Substitutions in a nanobody against a glycerol dehydratase reactivase subunit

The target is a glycerol dehydratase reactivase beta/small subunit family protein from Clostridiaceae. All structures and binding changes described here are computational predictions, not experimental observations.

Target sequence: MKTKRPVIKVFVTKTSEAFLKEVLAGIEEEGVLYEVESCEYGSAKDLATIAAAESLLETGIGIDKEFACITICKLPKNSALQSYSCLDNAQLRLAGSNAARIIKGLPLKY

Starting nanobody: QVQLVETGGGLVQPGGSLRLSCTASGFTFSDKSMTWYRQAPGKQRELVAVISANSSSSNYTDSVRGRFTISRDNTKNMVYLQMNSLKPEDTAVYYCNVKPKNSWGQGTQVTVSS

Here is the predicted structure of the unmutated complex.
Amino acid sequence: MKTKRPVIKVFVTKTSEAFLKEVLAGIEEEGVLYEVESCEYGSAKDLATIAAAESLLETGIGIDKEFACITICKLPKNSALQSYSCLDNAQLRLAGSNAARIIKGLPLKY
Amino acid sequence: QVQLVETGGGLVQPGGSLRLSCTASGFTFSDKSMTWYRQAPGKQRELVAVISANSSSSNYTDSVRGRFTISRDNTKNMVYLQMNSLKPEDTAVYYCNVKPKNSWGQGTQVTVSS
Repeated sequence: MKTKRPVIKVFVTKTSEAFLKEVLAGIEEEGVLYEVESCEYGSAKDLATIAAAESLLETGIGIDKEFACITICKLPKNSALQSYSCLDNAQLRLAGSNAARIIKGLPLKY
Repeated sequence: QVQLVETGGGLVQPGGSLRLSCTASGFTFSDKSMTWYRQAPGKQRELVAVISANSSSSNYTDSVRGRFTISRDNTKNMVYLQMNSLKPEDTAVYYCNVKPKNSWGQGTQVTVSS
């Protein structure tokens, strides 16, 4: 029997890995565990959608060249909650910290 | 080696239904999330749906939510896509996949036309 850990799943395209550091720092600041997967294909929104479906915390982040997106997988609905521009390190930090804060039930940062 | 075989596509009128099937081999199917993607002519391949390994969660792109249902049968290594209320915009080649593999089958053509 495989044991899954309760982590935020972070999917990033291979060409966008440079943006990963700041997003992960945001998650780490909030003390939530994560697992990263490098992907060959997908938009930030699509990647977040797949990542959320795989997360025991039902929370996924997808990162492409333009955006970091957070998705929360809740039945019966699913939608991207927020998109954060990769042009701004502060936005990337917020993507990570807000994903973690949603799980913890804390107010989002802006 | 991963093999993915999609079937069930066809020509259907707007408002109709189709059920796509995907047979998967070359990996431990029951341990992996499965996805459906589609690619219309001249467009990028886009996610349609995802289902977790134990079917405990599923997720959909906004354009198909409420109309499409992803399911799987781990005893047969199969994943399905029930497509209802089809629209011309759903016309595409549909692919199943095992995330996060970049290994694709031939796909199955779905054409929605009057």

Residues are numbered sequentially along each chain, not by an antibody scheme. The starting design lies along a target helix. Nanobody T35, L47 and V50 cover target I50, while S33, S57 and N59 hydrogen-bond to target E54, A53 and T49, respectively. In CDR3, K99 forms salt bridges with target E37 and E54. The framework also contributes, with R45 against target Y41 and D62 paired with target K45.

Every substitution is in the nanobody. Each mutant is built from and compared with the reference, the best design so far.

1. Changing P to K at position 100, in CDR3, is predicted to stabilize the complex. The proline has no lasting target contact, whereas the lysine lies against target F11, C39 and L47, forms a salt bridge with E37, and hydrogen-bonds through its backbone to E40 and Y41. Its long hydrocarbon stem and charged tip plausibly suit a greasy patch with an acidic edge. This mutant becomes the reference.

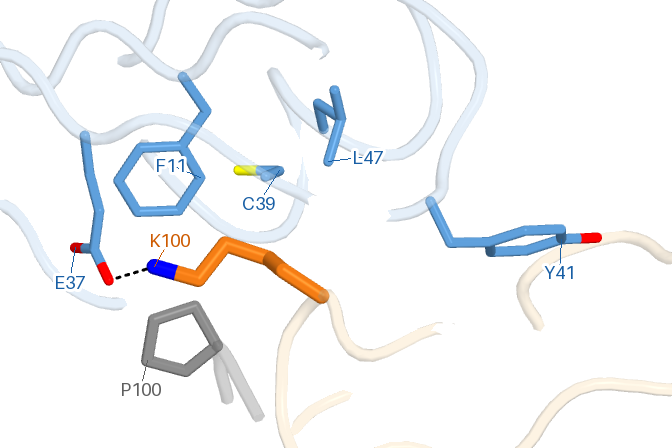
P to K at position 100 near target F11, E37, C39, Y41 and L47, with the old side chain gray, the new one orange and target residues blue. Each close-up shows one of several predicted models, with close polar atoms joined by dashes; a bond that most other predictions lack is treated as absent in the text.

2. With V to W at position 50 in CDR2 and N to Y at position 102 in CDR3, the mutant is expected to be a much weaker binder. V50 rests on target I50 and A53, and N102 touches target E40 and Y41, but the mutant cannot be placed reliably. Tryptophan may be too large to fit against the helix, although neither substitution is tested alone.

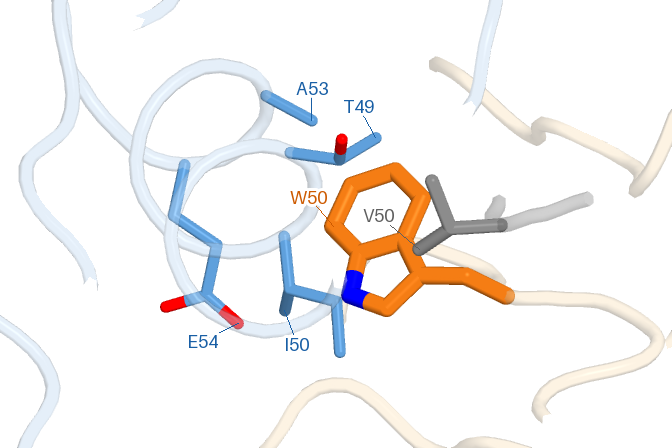
V to W at position 50, beside target T49, I50, A53 and E54.

3. S to T at position 33, in CDR1, is predicted to be tolerated, with no clear gain. Both residues carry a hydroxyl, and both touch and hydrogen-bond to target E54. The extra methyl finds no new partner, and the reference keeps serine.

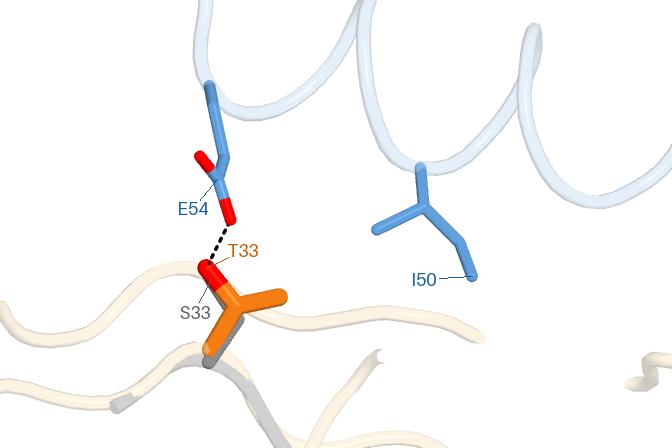
S to T at position 33, with target I50 and E54.

4. Computed binding goes down with K to L at position 100 and N to Y at position 102. Leucine keeps the nonpolar contacts and adds target Y41 and I50, but loses the E37 salt bridge and the backbone bonds. Tyrosine adds contact with target E40. The extra packing may not repay the lost polar interactions, though either substitution could be responsible.

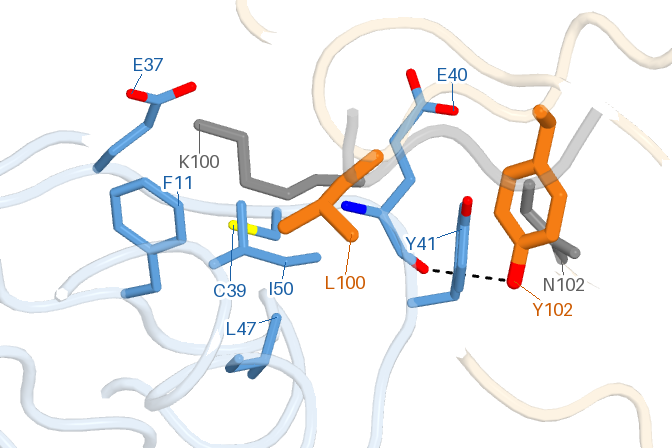
K to L at position 100 and N to Y at position 102, around target F11, E37, E40, Y41 and L47.

5. The modelled interaction gets much stronger with K to W at position 99 and K to S at position 101, both in CDR3. The lysines give up salt bridges to target E37 and E40, respectively. In exchange, W99 settles among target F11, Y41, L47 and I50, and S101 makes a backbone hydrogen bond to Y41. Burying a broad ring in this hydrophobic patch is a likely source of the gain, but the two substitutions share the credit. Both enter the reference, where K100 now touches only target E37.

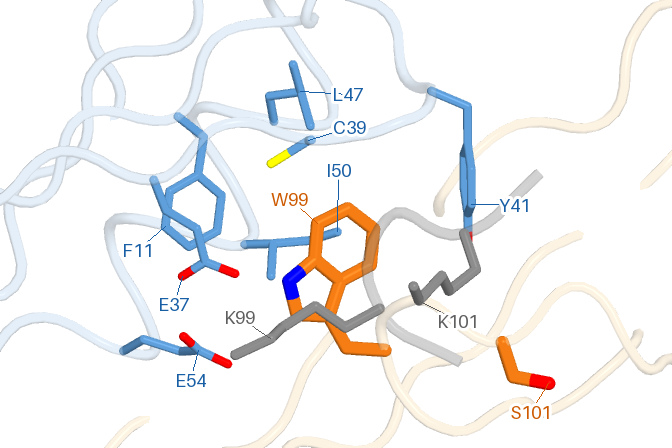
K to W at position 99 and K to S at position 101, with target F11, E37, Y41, L47 and I50.

6. Reverting K to P at position 100 is predicted to be damaging. Proline only grazes target E37 and Y41 and cannot form the salt bridge. Farther away, nanobody S57 and D62 lose hydrogen bonds to target E58 and N78. In this background, the lysine seems useful even without its earlier packing.

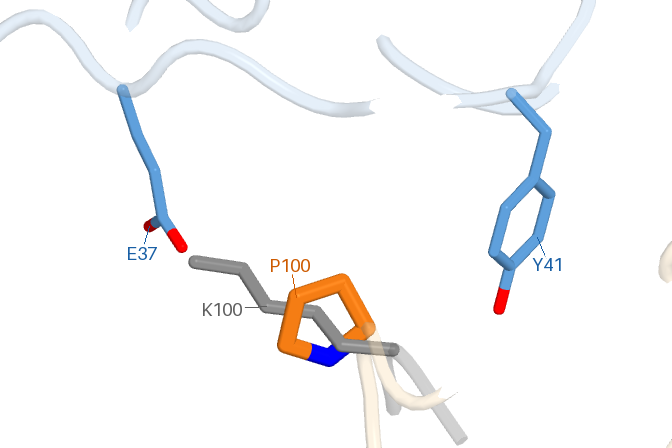
K to P at position 100, near target E37 and Y41.

7. Combining S to G at position 55 in CDR2 with K to P at position 100 also lowers computed binding. Neither residue at 55 keeps a contact with the target, and the E37 salt bridge disappears again. The result resembles that of proline alone, so glycine offers no evident rescue.

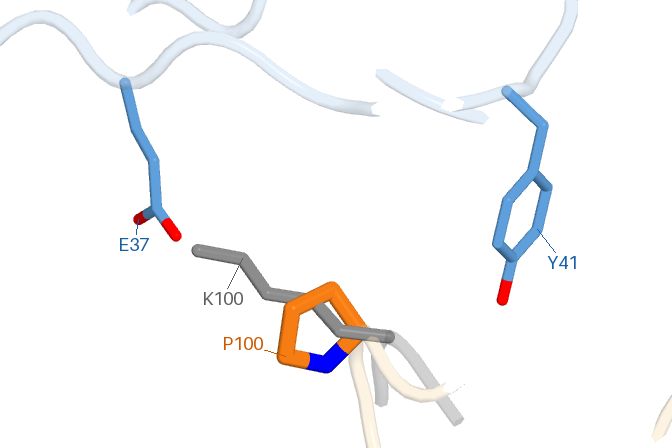
The K to P substitution at position 100, with target E37 and Y41.

8. S to A at position 57 and N to Y at position 59, both in CDR2, are predicted to destabilize the complex greatly. In the reference, S57 hydrogen-bonds to target E58 and N59 to the backbone of target T49. The mutant has no dependable binding position. Alanine lacks the hydroxyl and tyrosine may crowd the helix, but these explanations remain inferences.

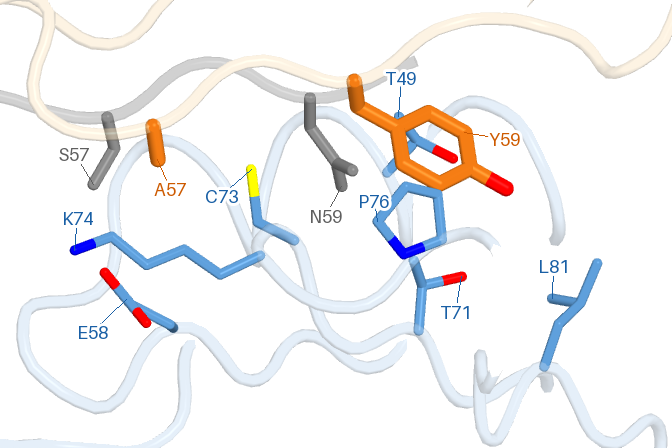
S to A at position 57 and N to Y at position 59, near target T49, E58 and C73.

9. With N to R at position 59 and S to F at position 101, the modelled interaction gets weaker. Arginine still touches target C73 but loses T49, while phenylalanine trades the backbone bond to target Y41 for contact with E40. Nanobody L47 and V50 also lose some contact with the helix, suggesting that the larger side chains disturb the fit.

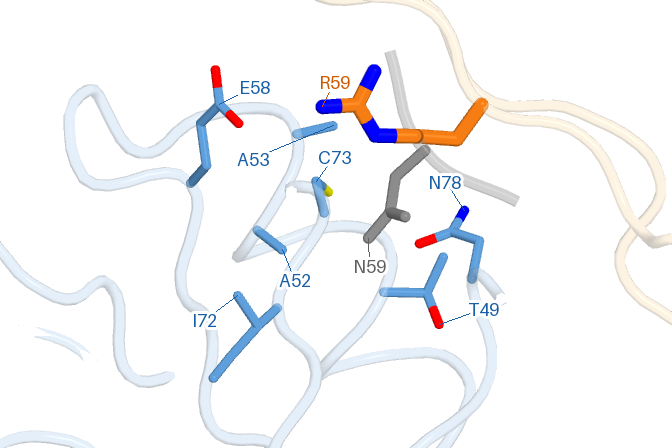
N to R at position 59, among target T49, A53, E58 and C73.

10. K to N at position 100 together with S to M at position 101 sends computed binding sharply down. Asparagine reduces the salt bridge with target E37 to a neutral hydrogen bond. Methionine only brushes target Y41, without serine's backbone bond. Loosening neighboring CDR3 attachments at once may explain the size of the drop.

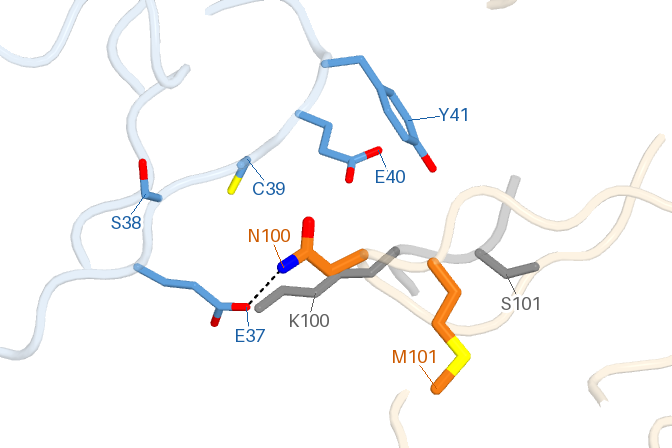
K to N at position 100 and S to M at position 101, along target E37 to Y41.

11. The pairing of S to T at position 33 with S to T at position 57 is predicted to be advantageous. T33 preserves the contacts with target E54. T57 gives up the hydrogen bond to target E58 but fits against A53, E58 and C73. Since T33 alone changes little in mutant 3, the added packing at 57 is the likelier cause, although that comparison uses an earlier background. Both threonines join the reference.

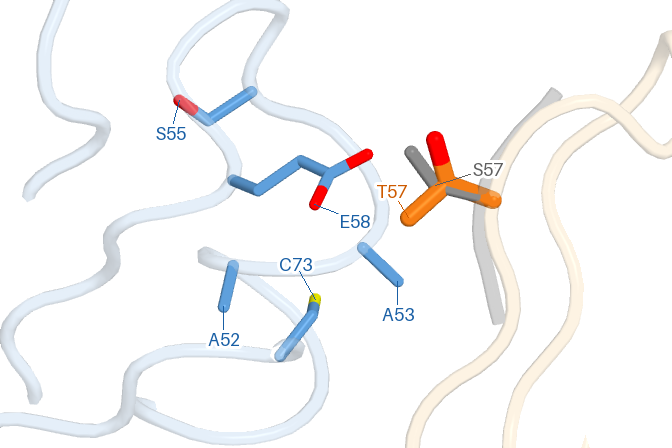
S to T at position 57, beside target A53, E58 and C73.

12. Computed binding holds roughly steady with T to S at position 33 and S to N at position 52 in CDR2. Serine retains the hydrogen bond to target E54, apparently the feature that counts here. Either residue at 52 just skims target A53. The reference is unchanged.

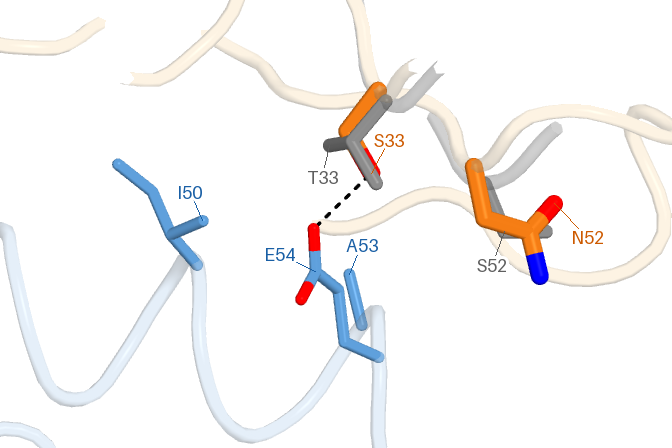
T to S at position 33 and S to N at position 52, with target I50, A53 and E54.

13. T to S at position 57 with K to P at position 100 is predicted to be tolerated, leaving the reference in place. Serine makes only faint contact around target A53 and C73, and proline loses the E37 salt bridge, while nanobody N102 and W104 gain contact with target Y41. The contacts do not fully explain this result, which cautions against treating T57 or K100 as essential.

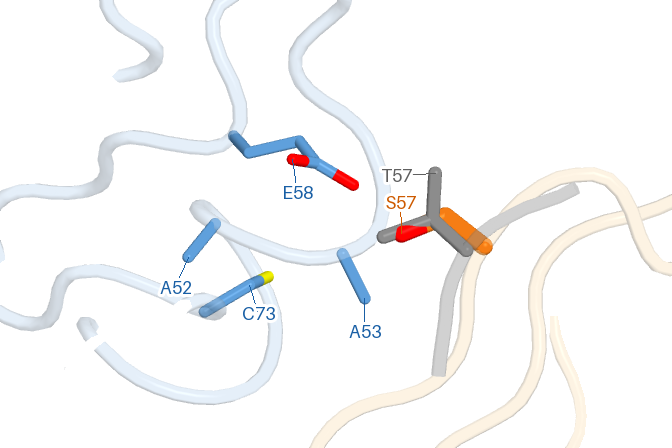
T to S at position 57, near target A52, A53, E58 and C73.

14. A mutant with W to R at position 99 and K to G at position 100 is expected to be a weaker binder. Arginine leaves the hydrophobic patch and forms salt bridges with target E37 and E54, but comes close to the like charge of target K9. Glycine replaces the lysine's salt bridge with backbone bonds to target E40 and Y41. These polar gains apparently fall short of what is lost.

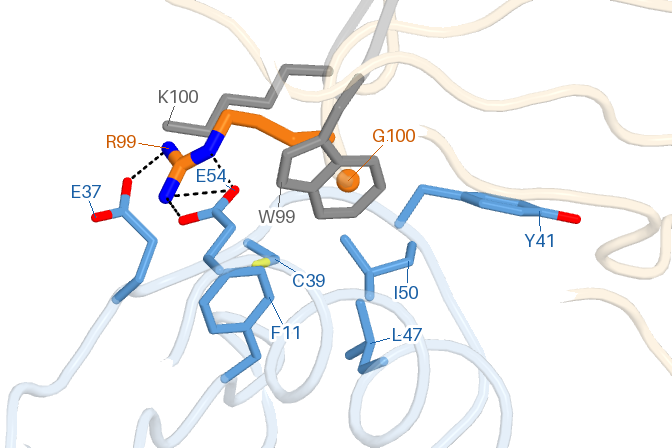
W to R at position 99 and K to G at position 100, with target F11, E37, Y41, I50 and E54.

15. V to K at position 50 and N to Y at position 59 are predicted to be severely damaging. The reference residues cover target T49, I50, A53 and C73, whereas the mutant finds no trustworthy placement. A charge on this largely nonpolar surface, a bulky ring beside it, or both could be the cause.

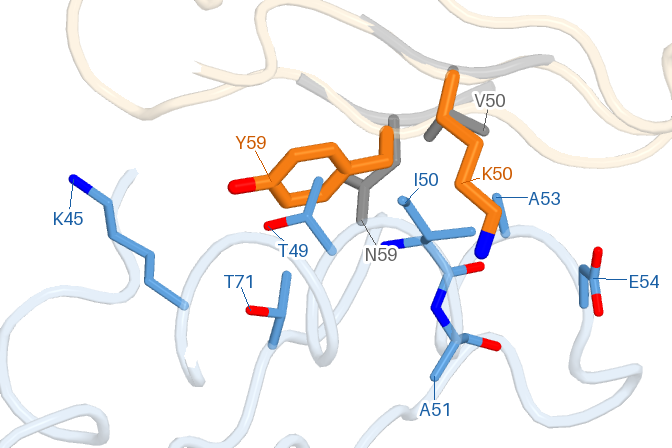
V to K at position 50 and N to Y at position 59, laid onto the reference pose near target T49, I50 and A53.

16. The modelled interaction gets far weaker with T to S at position 57 and W to K at position 99. Serine trades its packing for a hydrogen bond to the backbone of target A53. K99 pairs with target E37 but abandons the patch that tryptophan covers. Nanobody K100 moves onto target C39 and L47, apparently without making up the loss.

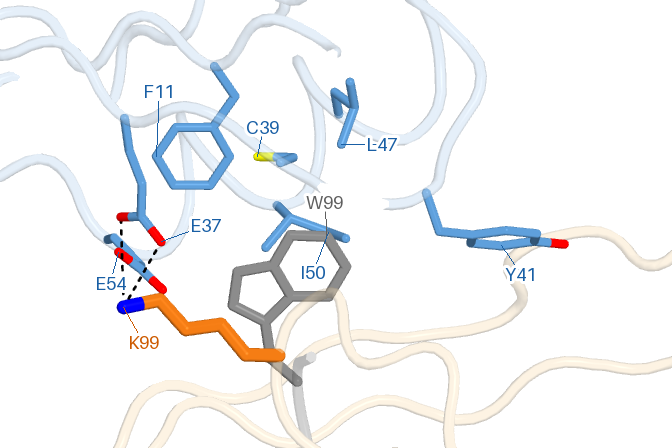
W to K at position 99, among target F11, E37, Y41, L47 and I50.

17. Computed binding likewise falls steeply with T to S at position 33 and W to K at position 99. Serine keeps its contacts with target E54. Lysine touches target F11 and bridges to E37 and E54, but loses C39, Y41, L47 and I50. This mutant and the previous one share the loss of tryptophan, making that the probable cause.

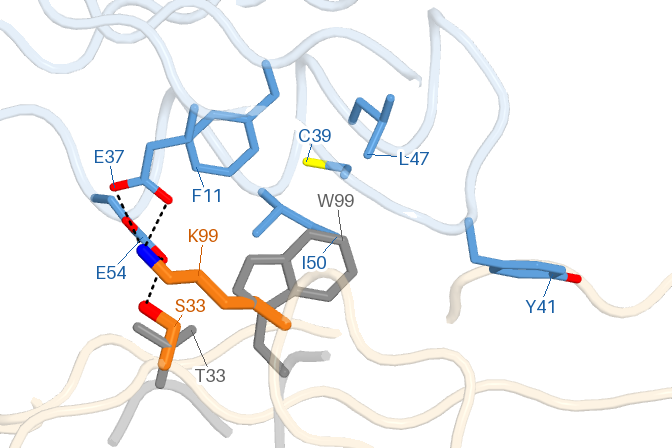
T to S at position 33 and W to K at position 99, with target F11, E37, I50 and E54.

18. On its own, S to N at position 52 leaves computed binding essentially unchanged. Asparagine, like serine, scarcely reaches target A53, consistent with a position at the margin of the interface. The reference keeps serine.

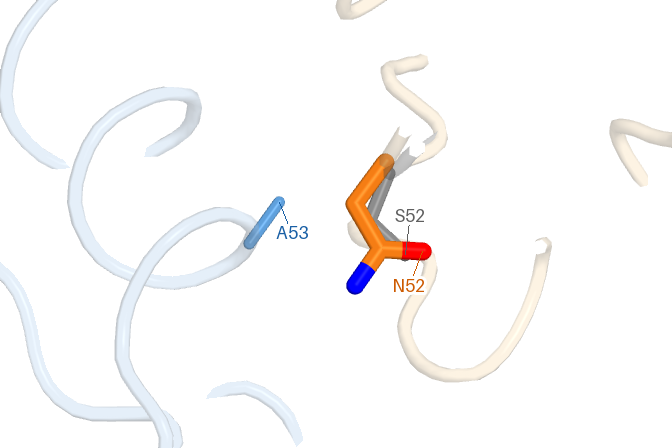
S to N at position 52, next to target A53.

19. S to V at position 58 in CDR2 and K to D at position 100 are predicted to destabilize the complex strongly. S58 has only slight contact with target C73, while K100 pairs with target E37. The mutant's placement is uncertain. Repulsion between aspartate and E37 is plausible, but valine could also contribute.

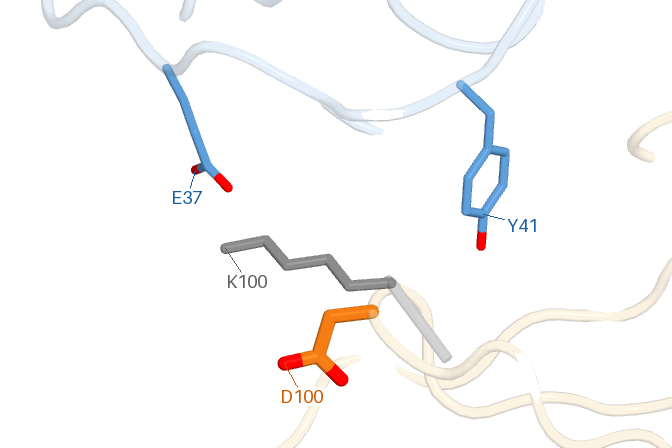
K to D at position 100, laid onto the reference pose beside target E37 and Y41.

The best design overall is mutant 11, which differs from the start by T33, T57, W99, K100 and S101. Its interface is modelled with confidence, and it is expected to be a much stronger binder than the starting nanobody.

Final nanobody: QVQLVETGGGLVQPGGSLRLSCTASGFTFSDKTMTWYRQAPGKQRELVAVISANSSTSNYTDSVRGRFTISRDNTKNMVYLQMNSLKPEDTAVYYCNVWKSNSWGQGTQVTVSS

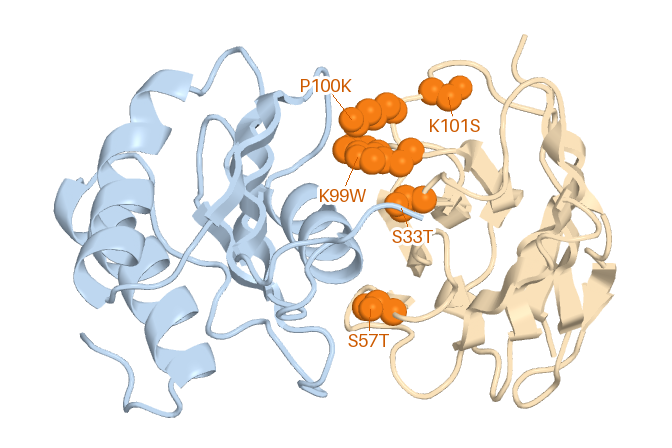
The whole final complex, with the target pale blue, the nanobody pale orange and side chains that differ from the start as orange spheres.

For this target, the predictions favor a large aromatic side chain at nanobody position 99, covering target F11, C39, Y41, L47 and I50. Beside it, they generally favor lysine at 100 to meet target E37, and a small serine at 101, whose backbone bonds to target Y41.

Along the target helix, they favor a compact fit: nonpolar L47 and V50 against target T49 and I50, N59 bonding to the T49 backbone, and serine or threonine at 33 for target E54. Threonine at 57 appears to add useful packing near target A53 and C73. Framework D62 and R65, never varied, hold the target loop spanning C73 to S79, while position 52 accepts serine or asparagine.

The clearest thing to avoid is trading the tryptophan at 99 for a positive charge, even when salt bridges result. The predictions also disfavor bulky or charged residues at 50 and 59, large ones at 101 and an acid at 100, though all of these warnings come from paired substitutions.